# Fitting a nanobody to a greasy patch on a Uma2 endonuclease

An oily protein surface offers plenty to bury, but its backbone still carries polar groups that need partners once water is displaced. That is the problem at this site on a Uma2 family endonuclease from Cyanophyceae, where hydrophobic side chains line strands, loops and a short helix. Every structure and binding effect described here is computed, not measured.

Target sequence: MVVEVVSTNWDDDYYTKQGKYEGIGIPEYWVVDYLGLGAKKFTGNPKQPTISIYQLIDGEYQVTQFRSSDRILSATFPELNLTAEQIFQAGGLPT

Starting nanobody: QVQLQESGGGLVQPGGSLRLSCAASGTSSSLIFMGWYRQAPGKERELVASILLESLKKYAESVEGRFTISRDNVKNTLYLQMNSLKPEDTAMYYCRDFNSNSWGQGTQVTVSS

Predicted complex (target, then binder):
Amino acid sequence: MVVEVVSTNWDDDYYTKQGKYEGIGIPEYWVVDYLGLGAKKFTGNPKQPTISIYQLIDGEYQVTQFRSSDRILSATFPELNLTAEQIFQAGGLPT
Amino acid sequence: QVQLQESGGGLVQPGGSLRLSCAASGTSSSLIFMGWYRQAPGKERELVASILLESLKKYAESVEGRFTISRDNVKNTLYLQMNSLKPEDTAMYYCRDFNSNSWGQGTQVTVSS
Repeated sequence: MVVEVVSTNWDDDYYTKQGKYEGIGIPEYWVVDYLGLGAKKFTGNPKQPTISIYQLIDGEYQVTQFRSSDRILSATFPELNLTAEQIFQAGGLPT
Repeated sequence: QVQLQESGGGLVQPGGSLRLSCAASGTSSSLIFMGWYRQAPGKERELVASILLESLKKYAESVEGRFTISRDNVKNTLYLQMNSLKPEDTAMYYCRDFNSNSWGQGTQVTVSS
């Protein structure tokens, strides 16, 4: 239920905020890295636009990463029928 | 599926304002990702603004600073506040739900002196 968009300070989103939200028990946390700015372990090799969804399971975040034509899977929004690229195209890029 | 109904269009002078509404009904799907498009005569339909949840808002360059997208989750209604309207904003405006790929019928906006 929290969504963050990655900027040049991407380590804040993937480390600091992730640990904070996990600690206070936010059930679901999204990191929308539409420029692929995060390190390769977050955005792939080669780097590409990535949505990371952290789900709180037994007090710990479990992450799933979605790229390109991957369909987004969200426990909060199980009816969601969108791919990562659909979100990137409509949400951030003029095309 | 989801049914969308736009309203709030009309004739307005340059520099004027309008607020468009898009009422959603039908299935109780979550309206997570929605947008406004417009189509002027003889042109292709173009994205004007989109909103993911209530926080990630994006705008076409031609409308940034003048238009504001918002939503009311209780009423399942999407809004477009249009300020400082210009003749080039004249178009049919459509609401879209990206998740269901549903479109409204459109509402006409005409900006004329």

Numbering runs sequentially along each chain, with no antibody scheme. Each variant adds a mutation to the incumbent, the best design so far.

## 1. L56→W

How does L56→W compare with the starting design? It is predicted to do better, and becomes the incumbent. Leucine at this CDR2 position touches only target V5. Tryptophan keeps that contact and spreads across target V32, Y34, F88, G91 and G92. Its broad ring probably covers hydrophobic surface that leucine cannot reach.

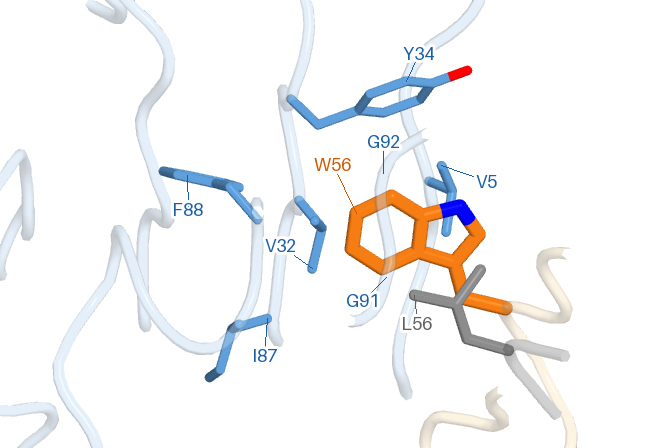
L56→W beside target V5, V32, Y34 and F88, with the old side chain gray, the new one orange and the target blue. Only one of the repeated predictions is pictured each time, with dashes for its possible hydrogen bonds; the text goes by what most predictions agree on, which may be fewer bonds.

## 2. Y59→D

Does Y59→D make the binder less effective? No, the prediction is about the same, so tyrosine stays. Neither side chain makes steady target contact from this CDR2 position, which may explain why a negative charge is tolerated.

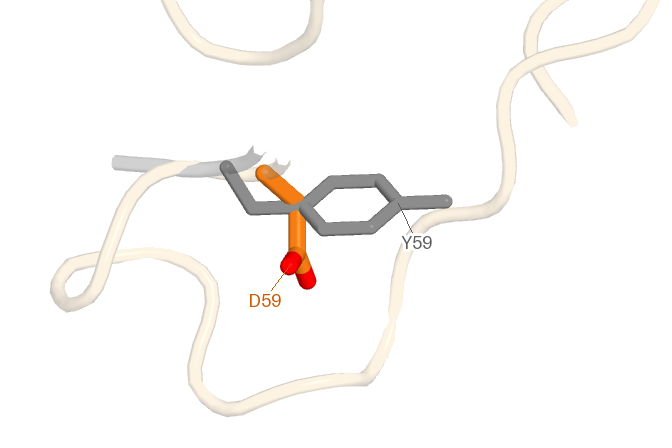
Y59→D, with no target residue close enough to draw.

## 3. S30→T

Does S30→T help or harm predicted binding? Neither, really, and serine stays. This CDR1 residue only grazes target F77, and threonine makes no steady contact, so its extra methyl group seems to have nothing to bury.

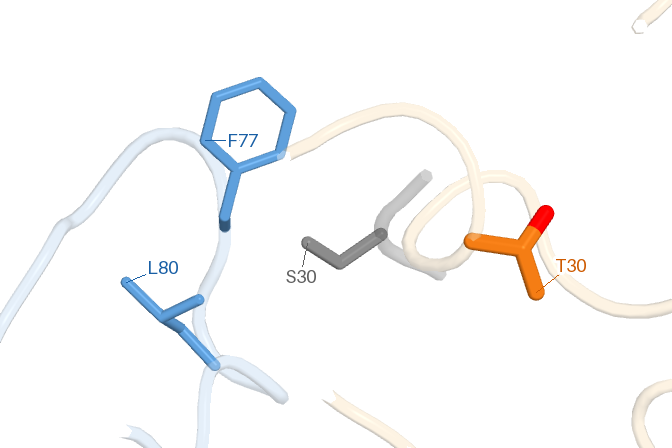
S30→T near target F77 and L80.

## 4. Y59→M

What does Y59→M do to affinity? Predicted affinity holds steady, and the incumbent stands. Flexible, oily methionine finds no lasting partner on the target, just like the tyrosine it replaces.

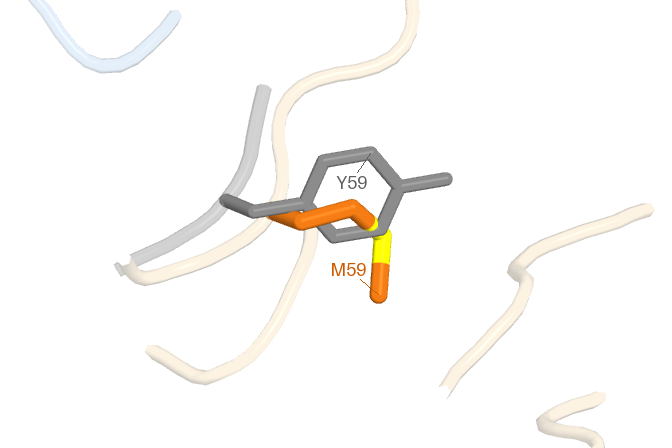
Y59→M, with no target residue within drawing range.

## 5. S30→I

How does S30→I measure up against the incumbent? It probably matches it, and is not kept. Isoleucine merely brushes target F77, as serine does, apparently too lightly for its greasiness to pay.

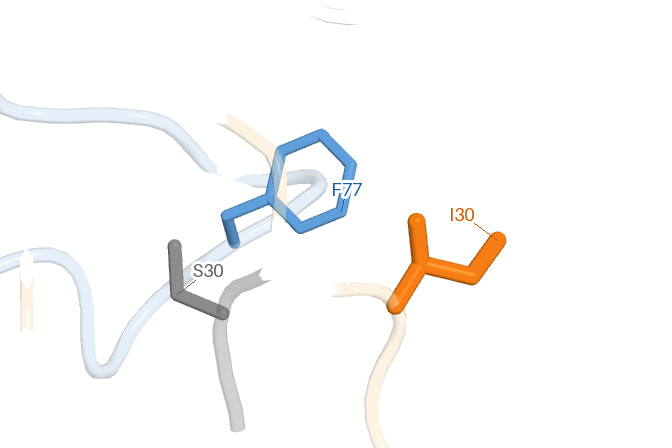
S30→I near target F77, with the old binder laid onto the new pose.

## 6. I32→Y

Does I32→Y leave the binder less effective? Yes, it is predicted to bind less well, so isoleucine stays. From CDR1, isoleucine nestles against target F77 and L80, while tyrosine keeps only F77. Binder L47 also loses target A90, and binder W56 loses target Y34. The long, flat ring may fit poorly enough to shift the wider interface.

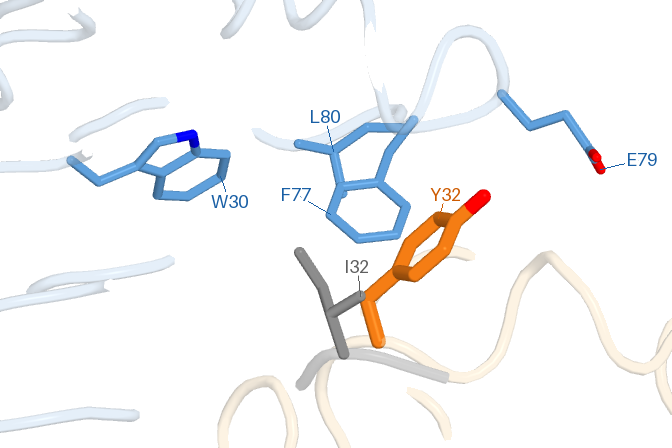
I32→Y among target W30, F77, E79 and L80.

## 7. I32→S

Is I32→S a help or a harm? A harm, by prediction, and it is dropped. The variant has no reliable bound arrangement from which to read contacts. Small, polar serine presumably cannot replace isoleucine's packing against target F77 and L80.

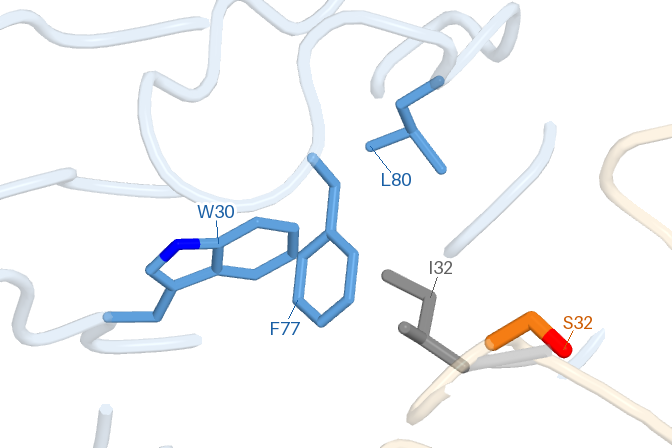
I32→S beside target W30, F77 and L80.

## 8. S30→G

What happens to affinity with S30→G? Nothing meaningful is predicted, and serine remains. Removing the side chain gives up only a glancing touch on target F77, which seems to contribute little.

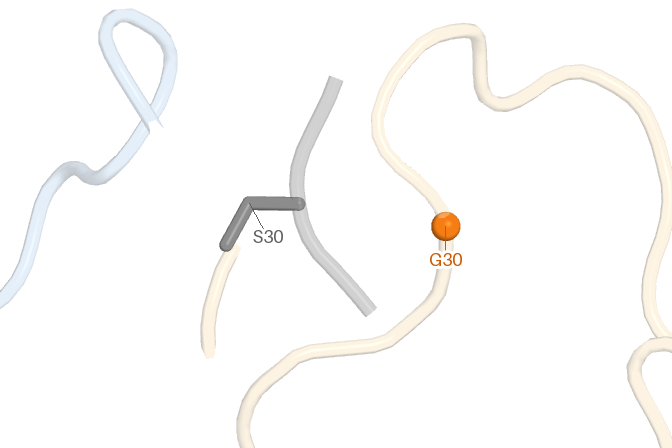
S30→G, with the old binder laid onto the new pose and no target residue near enough to draw.

## 9. F33→I

How does F33→I fare against the incumbent? It is predicted to draw level, so phenylalanine stays. This CDR1 ring rests on target L82, I87, A90 and G91, and isoleucine holds all but G91. A branched hydrocarbon appears to serve this oily patch about as well as an aromatic one.

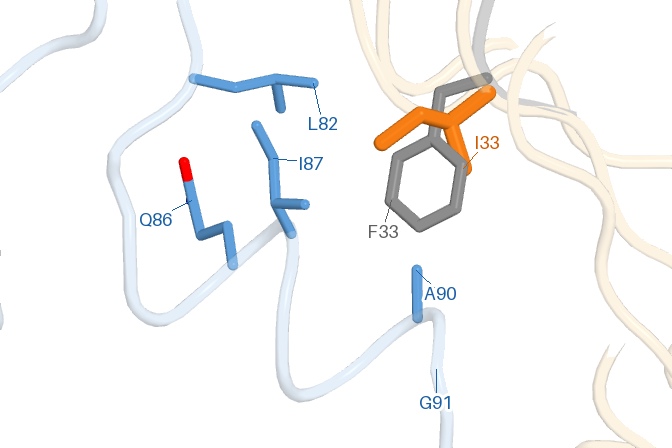
F33→I against target L82, I87, A90 and G91.

## 10. K58→R

Does K58→R make the binder less effective? No, it is predicted to be more effective, and joins W56 in the incumbent. Lysine at this CDR2 position leans on target G91. Arginine hydrogen-bonds to the backbone of target I87 and F88 and lies against L93.

Both residues are positive, so the gain probably comes from geometry: arginine's forked tip can feed neighboring carbonyls at the end of a helix. That seems to outweigh the backbone hydrogen bonds lost by binder S50 and S55.

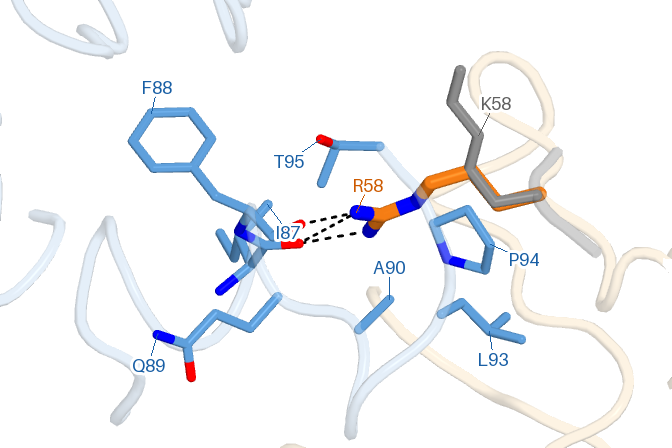
K58→R beside target I87, F88, A90 and L93.

## 11. S55→F

Does S55→F help or harm? Neither, the prediction says, and serine stays. In CDR2, serine touches target V3, and phenylalanine adds V2. Meanwhile binder W56 loses target I87 and F88, so the changes may cancel.

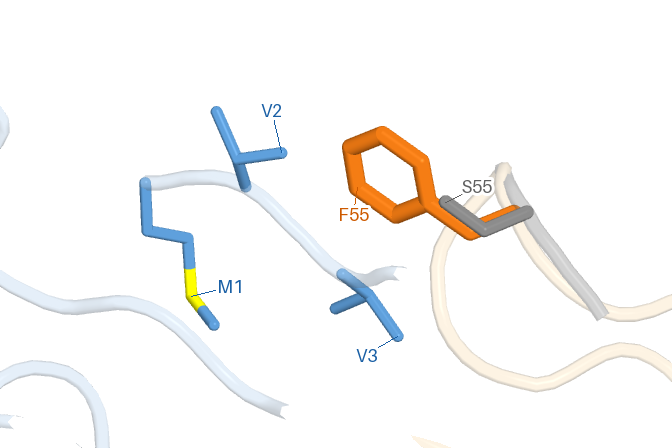
S55→F next to target M1, V2 and V3.

## 12. N99→Y

What does N99→Y do to affinity? It lowers predicted affinity sharply, and is discarded. The CDR3 asparagine hydrogen-bonds to the backbone of target E79 and N81 while touching L80. With tyrosine, no trustworthy binding position emerges. A bulky ring probably cannot reproduce the compact amide's pairing with that loop.

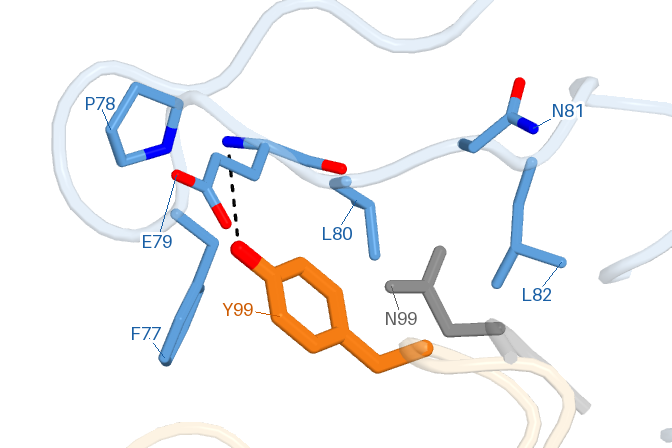
N99→Y beside target E79, L80, N81 and L82.

## 13. W56→I

How does W56→I compare with the incumbent? It probably falls short, so tryptophan stays. Isoleucine keeps target V5 and Y34 and picks up V3, but lets go of V32, I87 and F88. Like leucine, it seems too small to span from the strands to the helix.

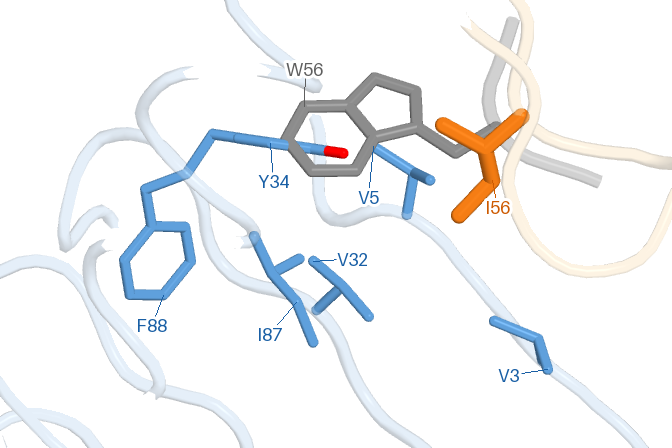
W56→I among target V3, V5, V32, Y34, I87 and F88.

## 14. Y59→M

With R58 now next door, does Y59→M make the binder less effective? No, it is predicted to be equally effective, and is not adopted. Tyrosine now skims target L93 and P94, and methionine skims only L93. Such faint contacts apparently count for little.

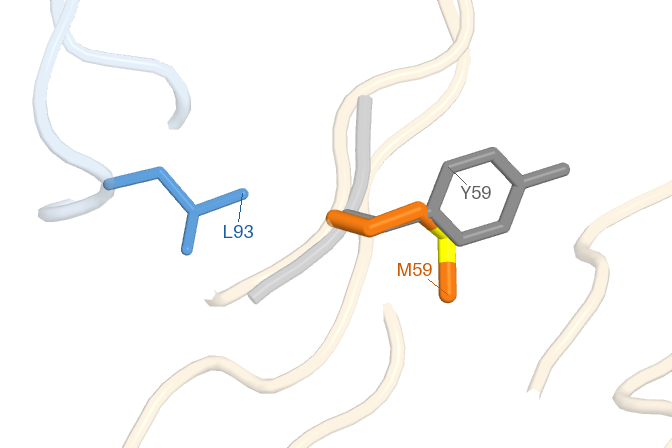
Y59→M near target L93.

## 15. S55→N

Does S55→N help or harm binding? It is predicted to harm it, so serine stays. Asparagine trades packing on target V3 for a hydrogen bond to its backbone, while binder S30 loses target F77 and binder W56 loses target F88. The bond may not repay the cost of stripping water from the amide, though the contacts leave the cause uncertain.

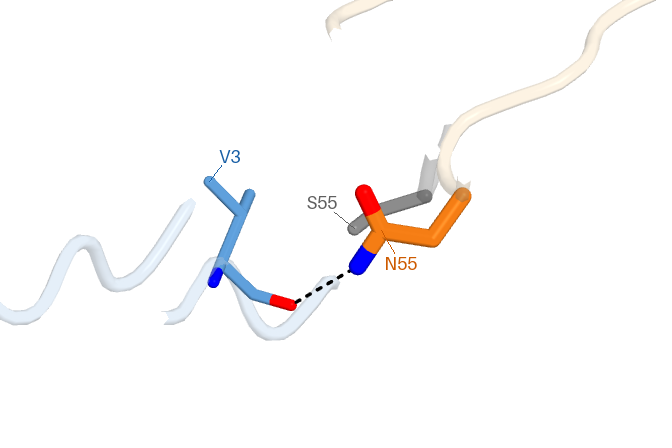
S55→N beside target V3.

## 16. S30→T

What does S30→T do to the present incumbent's affinity? Nothing meaningful is predicted, and serine is retained. Serine now sits against target F77 and hydrogen-bonds to E79. Threonine, which also carries a hydroxyl, keeps the packing and a bond to E79, plausibly making the two interchangeable.

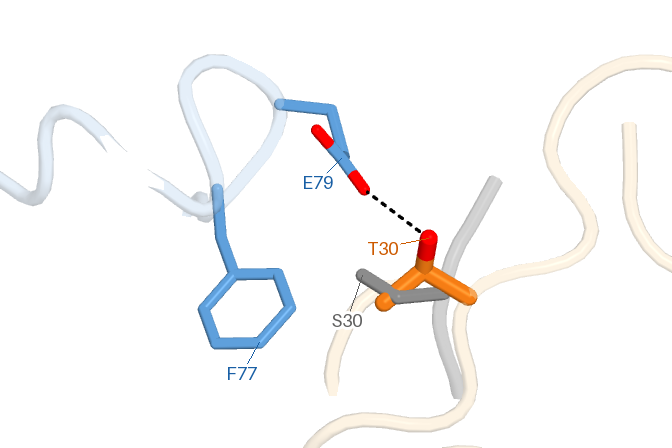
S30→T beside target F77 and E79.

## 17. F98→V

How does F98→V stand against the incumbent? It is predicted to outperform it, and is carried forward. Both side chains touch target L82 from CDR3, so the differences lie elsewhere. Binder F33 gains target G91, and framework Y37 bonds to the backbone of target G91 and meets L93. Although binder L47 and W56 give up some packing, the smaller valine may let the target's tail settle closer to the framework.

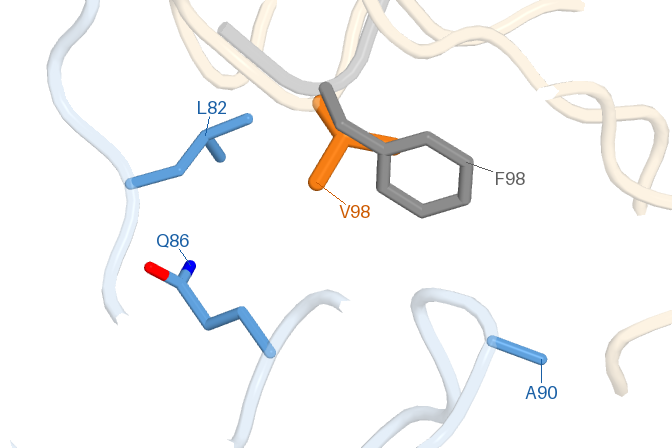
F98→V near target L82, Q86 and A90.

## 18. F33→H

Does F33→H leave the binder less effective? Yes, far less in the prediction, so phenylalanine stays. No dependable complex is found with histidine. Since isoleucine is tolerated here, polarity is the likelier problem than size: histidine's ring nitrogens would face greasy target L82, I87 and A90.

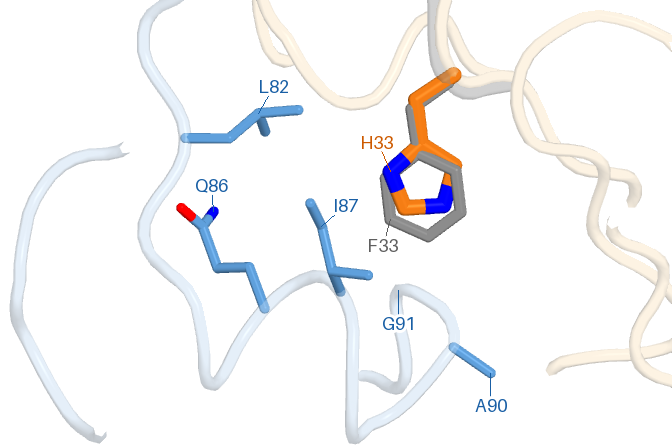
F33→H near target L82, I87, A90 and G91, with the variant laid onto the earlier design's pose.

## 19. S29→T

Does S29→T help or harm? Neither, in the prediction, and the incumbent stands. Neither serine nor threonine holds a steady target contact at this CDR1 position, so the added methyl probably goes unnoticed.

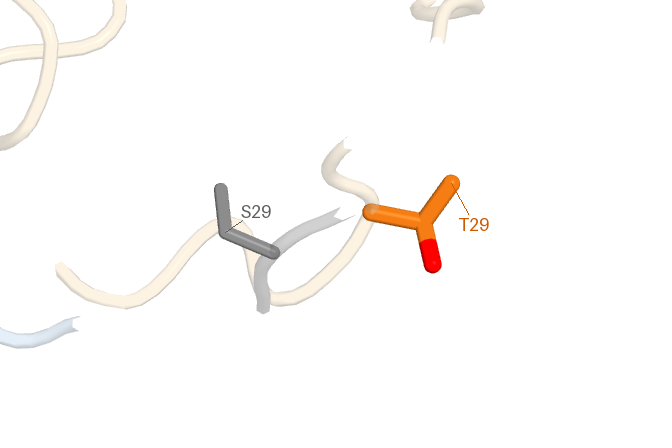
S29→T, with the old binder laid onto the new pose and no target residue close enough to draw.

## What this target wants

The best design carries L56→W + K58→R + F98→V. It is predicted to bind far better than the start, with a confidently modelled interface.

Final nanobody: QVQLQESGGGLVQPGGSLRLSCAASGTSSSLIFMGWYRQAPGKERELVASILLESWKRYAESVEGRFTISRDNVKNTLYLQMNSLKPEDTAMYYCRDVNSNSWGQGTQVTVSS

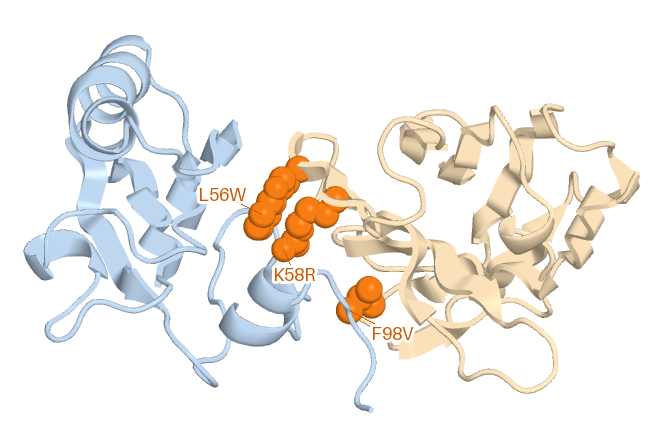
The final complex, with the target pale blue, the binder pale orange and the side chains that differ from the start as orange spheres.

The predictions favor hydrophobic side chains sized to each patch. Binder position 32 suits isoleucine against target F77 and L80. Position 33 takes phenylalanine or isoleucine over target L82, I87 and A90. Position 56 wants tryptophan's breadth across target V5, V32, Y34 and I87, while position 98 does better with compact valine against target L82.

They also favor polar groups that fit the target's backbone: binder R58 at target I87 and F88, and binder N99 at target E79 and N81. Framework Y37 adds a bond to target G91.

The predictions argue against serine or tyrosine at binder position 32, histidine at 33, asparagine at 55, a smaller aliphatic residue at 56 and tyrosine at 99. Binder positions 29, 30 and 59 tolerate the substitutions tried, but gain nothing from them.